Designing a minibinder against lungfish galectin-2-like isoform X1

The target was galectin-2-like isoform X1 from Protopterus annectens, possibly a single domain of the full protein. The site comprised the strands near its two ends and their adjoining loops.

Target sequence: MTLLLLLDKFEIVNIDIKPGTSLTFKGVPGSENRFAINLGKDSNNLALHFNPRFDENVVVCNSLHGGSWQSEQRERRMNFARSAVAKFSVHFRGDAFVVKMPDGSQIVFPNRHGYNSINYIAVRGGFKLTSFKFE

Starting 69-residue binder: MKRDVKIIINDLEVDLPGVDVKGLTMEREVDEKGNTHVIFKFPKSNLEVRIIIPAGQPDNVTVEFSEIQ

Folding the sequences together gives this model.
């Protein structure tokens, strides 16, 4: 069994994700209670904070404006398992983000800030990312 | 569209001037010595960025640039 190195900080800055683009992520949740995928303009301005929480058994989506969190959207079923490979995708539809969960179910989260591009990706919370792909 | 992209992994920052991110992929692998390789491919720029993180010395990161084979 190969131990996957944890990337404490993983960011890609000044990219250009336009409507119609999908991001596919593959990796393994670590031992932390929560992990997140952040998409936005920068670390203080997020169009989507996609945040599975093992300690609450929910998936939380939110947005961040000027460093302030906005209103949470909660999915009550946890579709991720600790130490299991997870593959999921985020489709930037323009008016919303469509997250296709590992089990094939979907979460739709509105593009509250009306961004026409996503310029920042971050992975947080011990998710052991093994690959991602722009489509 | 070409952008001046920055990749940040732990304390490492890699500046990539004038790259096209369309079709960008990242893959992660572990070599026979236990070192982690994080491999970014920018197909529209014919660019591969390979970041090598040694198993016992994670601060001794090397970055290699090459063309996509």
């Amino acid at each position: 069994m190969t131990l996957l190195l944890l990337l404490d900080k993983f960011e890609i800055v000044n990219i250009d994700i336009k409507p119609g683009t999908s991001l596919t992520f593959k990796g393994v949740p670590g031992s932390e209670n929560r992990f997140a995928i952040n998409l936005g303009k920068d670390s203080n301005n997020l169009a989507l904070h996609f945040n599975p929480r093992f300690d609450e058994n929910v998936v939380v989506c939110n947005s961040l404006h000027g460093g302030s969190w906005q209103s949470e959207q909660r999915e009550r079923r946890m579709n991720f398992a600790r130490s299991a490979v997870a593959k999921f995708s985020v489709h930037f539809r323009g008016d919303a983000f469509v997250v296709k969960m590992p089990d094939g179910s979907q979460i739709v989260f509105p593009n509250r800030h009306g961004y026409n591009s996503i310029n920042y990706i971050a992975v947080r919370g011990g998710f052991k990312l093994t690959s991602f792909k722009f489509e | 569209m070409k952008r001046d992209v920055k990749i940040i992994i732990n304390d490492l920052e890699v500046d990539l001037p004038g790259v096209d991110v369309k079709g960008l992929t990242m893959e992660r692998e572990v070599d026979e010595k236990g070192n982690t390789h994080v491999i970014f491919k920018f197909p529209k720029s014919n660019l591969e960025v390979r970041i090598i993180i040694p198993a016992g010395q994670p601060d001794n990161v090397t970055v290699e640039f090459s063309e996509i084979q």

All structures and binding effects described here were computed, and none was measured. At the start, binder strand 1 paired with the target's K9–V13 stretch, and binder strand 3 and the preceding loop paired with target T130–F134. Each design was made from, and compared with, the best so far, called the template. Substitutions always refer to the binder.

Design 1 combined D4→T, K6→E and I9→L. D4 and K6 had hydrogen-bonded to target N14 and V13 through backbone atoms, while I9 lay against target L7 and F10. Predicted binding was weaker. Both hydrogen bonds survived, but the leucine reached only target F10, perhaps fitting this strand position less well than a β-branched residue.

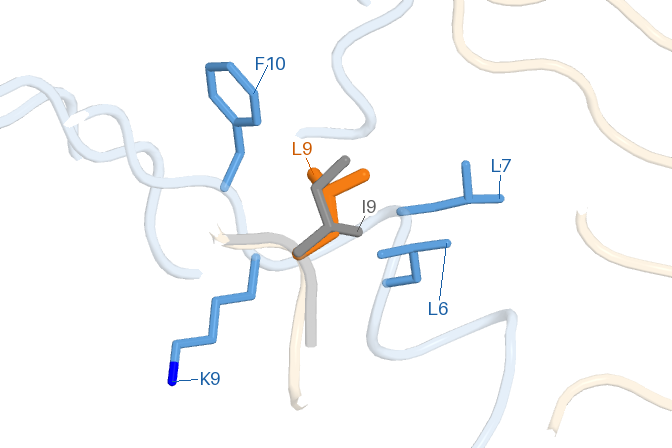
I9→L near target L7 and F10, with the old side chain gray, the new one orange and target residues blue. Only one of the repeated predictions is pictured each time, with dashes for its possible hydrogen bonds; the text counts only contacts that most of the models share.

Design 2 carried R3→N, D4→S and R28→F. R3 had engaged target N14 and D16, D4 target N14, and R28 target L5, L129 and T130. It was a poorer predicted binder. The phenylalanine met target T2, L4 and T130, but the asparagine lost the N14 hydrogen bond and the reach to D16, a possible cost.

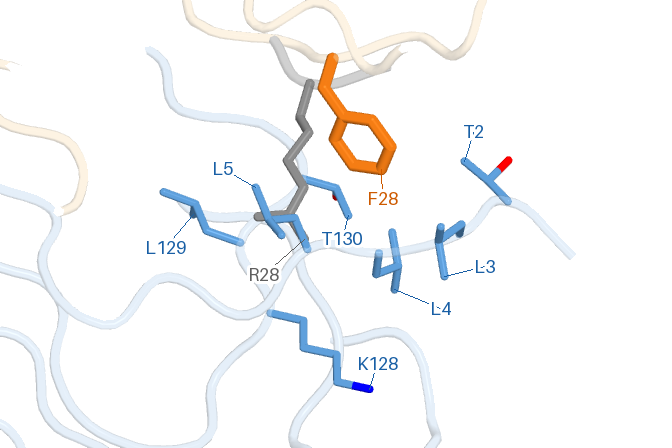
R28→F near target T2, L4, L5, L129 and T130.

Design 3 introduced N10→H, G23→W and F40→V. N10 had hydrogen-bonded to the backbone of target D8 and K9, G23 grazed target F134, and F40 covered target F10 and F132. Predicted binding weakened. The histidine lost the D8 bond, the tryptophan added little, and the valine made no steady contact, probably leaving the target's aromatic rings less covered.

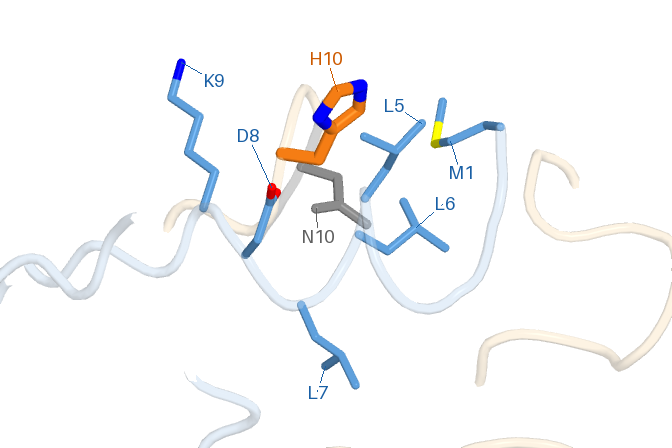
N10→H near target M1, L6, D8 and K9.

Design 4 made R3→K, G23→N and L24→A. R3 had contacted target N14 and D16, G23 skimmed target F134, and L24 rested on target F132 and F134. The result was a far poorer predicted binder. The lysine kept only D16, and the alanine lost F132, suggesting that a methyl group was too small for this hydrophobic patch.

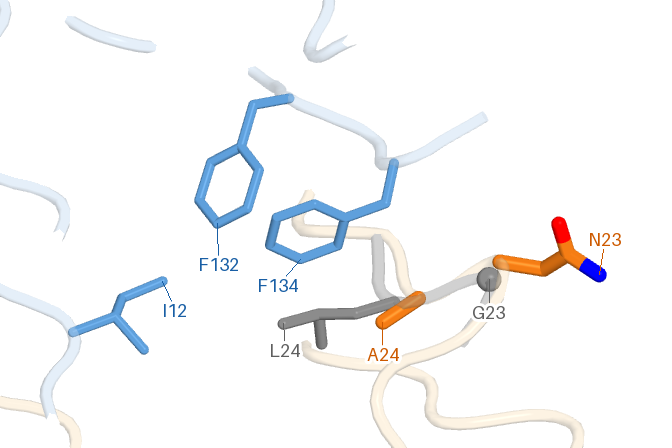
L24→A and G23→N near target I12, F132 and F134.

Design 5 brought together I8→V, I9→V and V61→P. I8 had touched target K9 and E11, I9 target L7 and F10, and V61 nothing consistently. Predicted binding was stronger, and this became the template. Both valines kept their partners and the proline stayed off the interface. Valine suits β-strands and proline can stiffen a loop, but the contacts did not explain the gain.

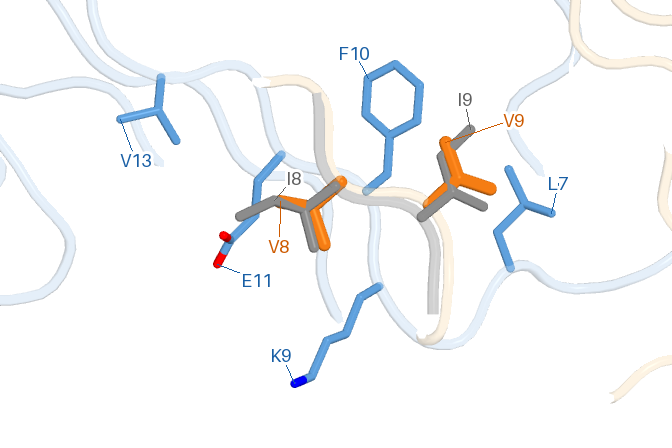
I8→V and I9→V near target L7, K9, F10 and E11.

Design 6 tested R3→H, D4→L and V8→R. In the template, R3 touched target N14 and I15 and formed a salt bridge with target D16. D4 bonded to target N14, and V8 lay on target K9 and E11. Predicted binding was much weaker. The new arginine gained a salt bridge to E11, apparently too little to offset its lost K9 contact and the histidine's loss of polar bonds.

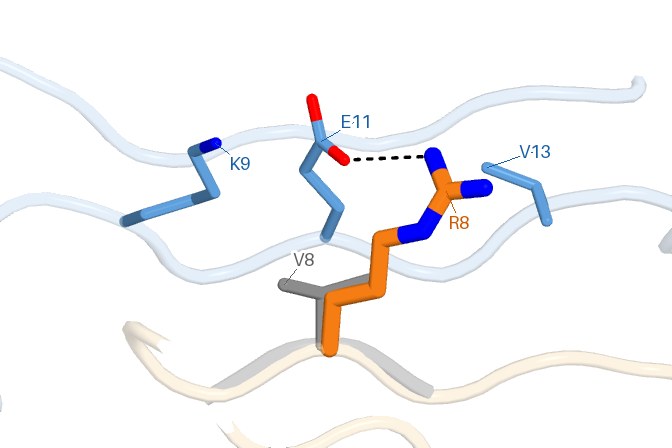
V8→R near target K9, E11 and V13.

Design 7 contained D4→W, N10→S and L24→V. D4 had bonded to target N14, N10 to the backbone of target D8 and K9, and L24 sat against target F134. This was a much poorer predicted binder. The serine lost the D8 bond, and the binder's hold on target L4, L5 and L7 loosened. The other two positions kept their contacts, so their share was unclear.

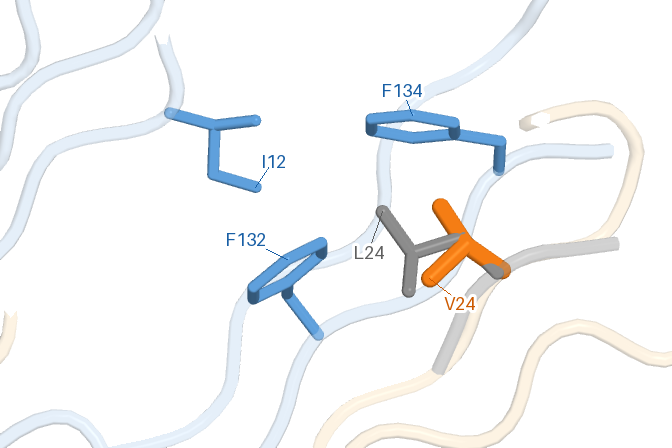
L24→V near target I12, F132 and F134.

Design 8 used I7→R, V21→A and I53→M. I7 had brushed target E11, V21 lay on target I15 and F134, and I53 on target L5. Predicted binding came out weaker. The pose shifted, the new arginine found no steady partner, the methionine left L5, and binder R3 lost its salt bridge. The movement made it hard to single out a cause.

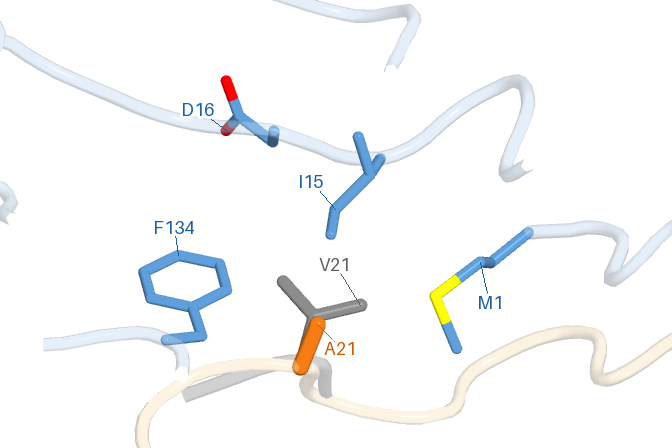
V21→A near target M1, I15, D16 and F134.

Design 9 combined K6→V, R28→E and F40→Y. K6 had paired with target V13, R28 touched target L4, L5, L129 and T130, and F40 met target F10. Predicted binding was far weaker. The glutamate kept only T130, while the other positions held their contacts. A carboxylate or a tyrosine hydroxyl may have been costly to bury in these largely nonpolar surroundings.

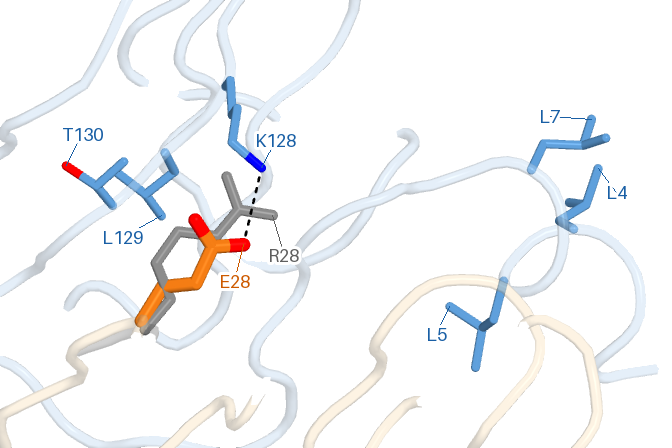
R28→E near target L4, L5, L129 and T130.

Design 10 introduced V9→D, R28→M and T36→R. V9 had nestled against target L7 and F10, R28 spanned target L4, L5, L129 and T130, and T36 grazed target L5. It proved a far poorer predicted binder. The methionine kept L5 and T130, and the arginine only skimmed target L3. The aspartate lost both hydrophobic partners, probably because its charge was unsuited to them.

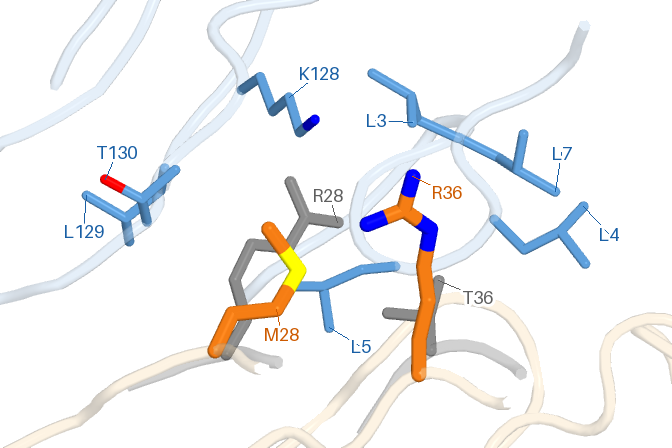
R28→M and T36→R near target L3, L5 and T130.

Design 11 carried R3→E, I7→Y and V38→I. R3 had engaged target N14–D16, while I7 and V38 only brushed target E11 and L7, respectively. Predicted binding became much weaker. The tyrosine reached target I12, but the glutamate retained only N14, and binder N10 lost its hydrogen bonds. Replacing a positive charge with a negative one near target D16 was a likely contributor.

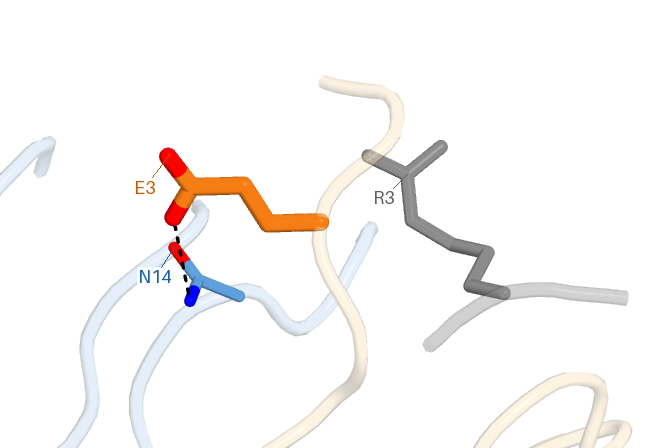
R3→E near target N14, with the old binder laid onto the new pose.

Design 12 made L24→F, M26→I and R28→I. L24 had touched target F134, M26 target F10, L129, S131 and F132, and R28 target L4, L5, L129 and T130. Predicted binding was about the same, so the template stayed. The phenylalanine spread across target I12, I15, F132 and F134, possibly balancing its lost backbone bond and the narrower reach of both isoleucines.

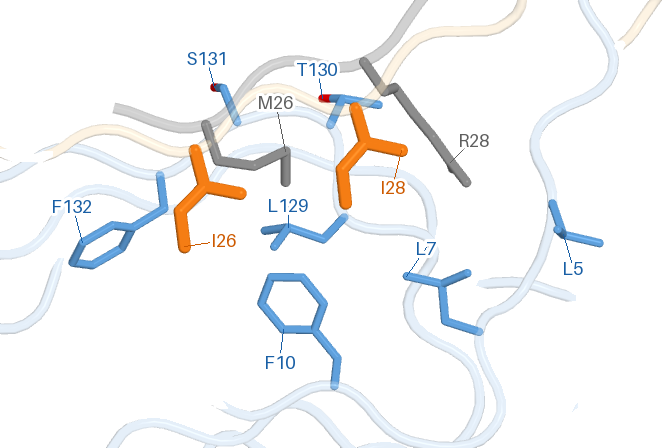
M26→I and R28→I near target F10, L129, T130 and F132.

Design 13 tested M26→H, R28→K and I53→W. M26 had lain among target F10, L129, S131 and F132, R28 along target L4, L5, L129 and T130, and I53 on target L5. The design was a much poorer predicted binder. The tryptophan kept L5, and the lysine touched target L7 and T130. The histidine stayed among the hydrophobic residues, where its polar ring may have been unfavorable.

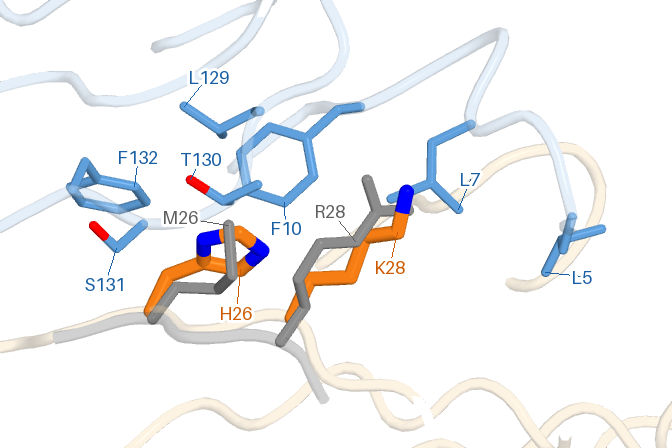
M26→H and R28→K near target L7, F10, L129, T130 and F132.

Design 14 contained R3→Q, D4→G and I53→V. R3 had contacted target N14–D16, D4 target N14, and I53 target L5. Weaker binding was predicted. The glutamine bonded to N14 but lost I15 and D16, and the valine only grazed L5. The glycine kept its backbone bond, though it may have made the strand too flexible.

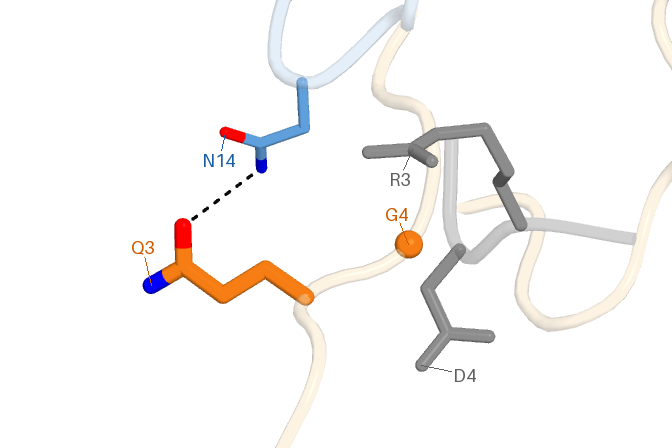
R3→Q and D4→G near target N14, with the old binder laid onto the new pose.

Design 15 used R3→K, T25→S and E27→D. R3 had engaged target N14–D16, T25 touched target K133, and E27 skimmed target T130 and S131. Predicted binding was essentially unchanged. The lysine kept only D16, and the other contacts at these positions held. A positive charge there seemed sufficient, which pointed to the position 23 and 24 substitutions as the trouble in design 4.

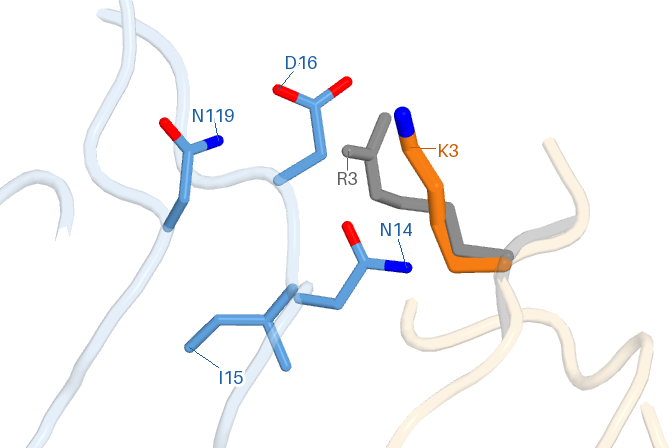
R3→K near target N14, I15 and D16.

Design 16 combined I7→L, V21→S and R28→S. I7 had brushed target E11, V21 lay on target I15 and F134, and R28 reached target L4, L5, L129 and T130. It was a better predicted binder and became the template. The leucine settled on target I12, as did binder L24. S21 kept I15 and bonded to the backbone of target D16, while S28 stayed paired with T130. The added packing and hydrogen bond plausibly helped, though no substitution was tested alone.

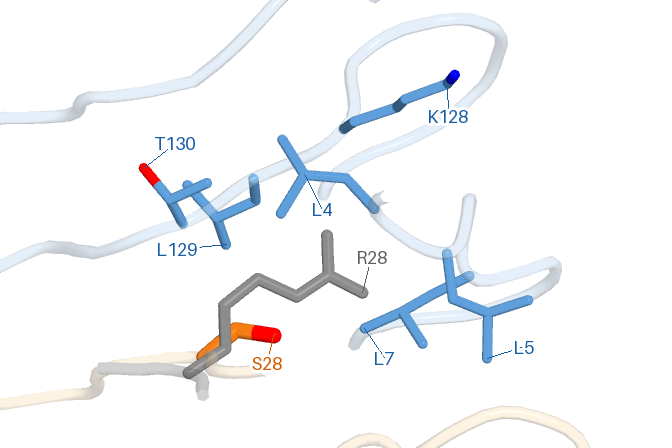
R28→S near target L4, L5, L129 and T130.

Design 17 introduced M1→I, E27→A and V30→Q. M1 had grazed target D16, E27 skimmed target T130 and S131, and V30 touched target T2. Predicted binding hardly changed, and the template was kept. The glutamine moved to target L3 and the other contacts stayed marginal, suggesting that these positions were peripheral.

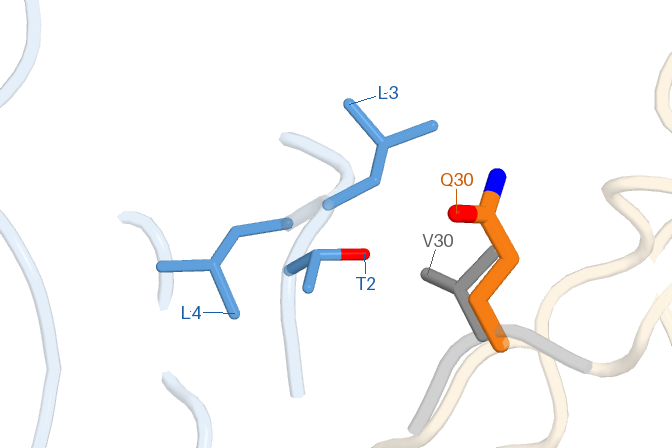
V30→Q near target T2, L3 and L4.

Design 18 carried M1→R, S21→V and M26→L. M1 had brushed target D16, S21 touched target I15 and bonded to D16, and M26 contacted target F10 and L129–F132. Predicted binding was far weaker. The arginine had no steady partner, the leucine kept most contacts, and the valine could not make the D16 bond. Losing that bond, along with binder L24's packing on target I12 and F132, may have opened this end of the interface.

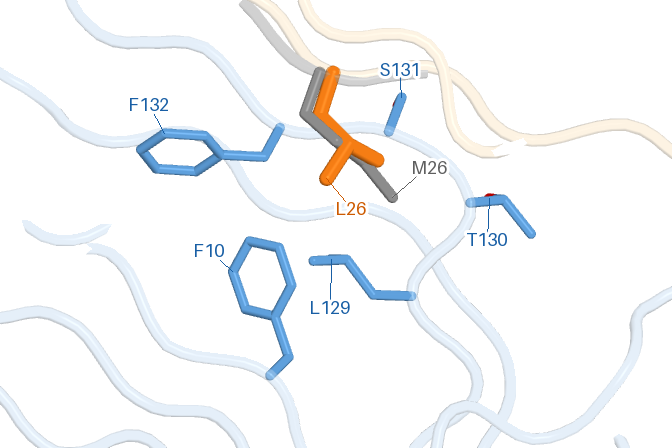
M26→L near target F10, L129, S131 and F132.

Design 19 made S21→N, M26→A and E27→K. S21 had engaged target I15 and D16, M26 target F10 and L129–F132, and E27 grazed target T130 and S131. It was a comparable predicted binder, leaving the template in place. The asparagine preserved the D16 bond, the lysine stayed marginal, and the alanine still touched F10 and F132. Bulk at position 26 therefore seemed dispensable in this combination.

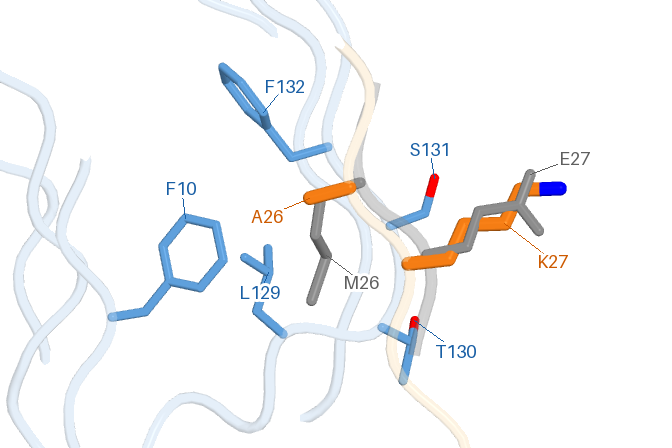
M26→A and E27→K near target F10, S131 and F132.

Design 16 was the best overall, a better predicted binder than the start, with a confidently modelled interface. It carried I8→V, I9→V and V61→P from design 5, plus I7→L, V21→S and R28→S.

Final sequence: MKRDVKLVVNDLEVDLPGVDSKGLTMESEVDEKGNTHVIFKFPKSNLEVRIIIPAGQPDNPTVEFSEIQ

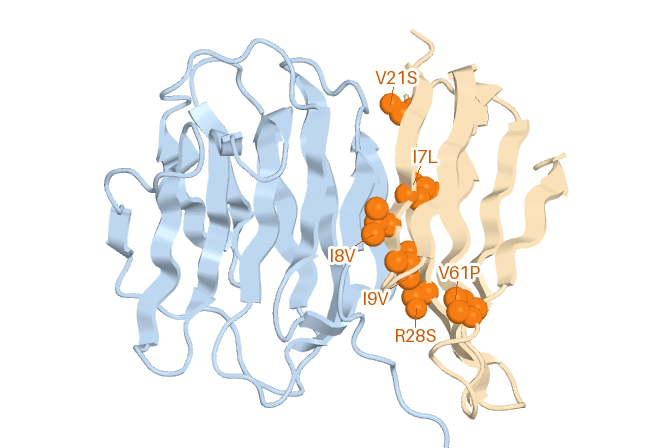
The final complex, with the target pale blue, the binder pale orange and side chains that differ from the start shown as orange spheres.

The predictions favored a binder that paired with both target strands, through binder positions 6, 8 and 10 on one side and 24, 26 and 28 on the other, and covered the hydrophobic surface between them. Because substitutions came in groups, individual preferences remain inferences. Nonpolar side chains suited that surface: leucine at binder position 7 against target I12, valine at 9 against target L7, leucine or phenylalanine at 24 against target F132 and F134, phenylalanine at 40 against target F10, and isoleucine at 53 against target L5. Position 26 tolerated methionine, isoleucine or alanine, although designs with histidine or leucine fared badly.

At the edges, the predictions favored arginine or lysine at binder position 3 near target D16, serine or asparagine at 21 to bond with that residue's backbone, and asparagine at 10 for the backbone of target D8. Valine served at position 8 and serine at 28, while 27 and 30 appeared permissive. Every design that replaced D4 was a poorer predicted binder, for reasons the contacts did not reveal. The predictions also argued against charge at positions 7 and 9, losing the positive charge at 3, and shrinking the side chains at 24 or 40.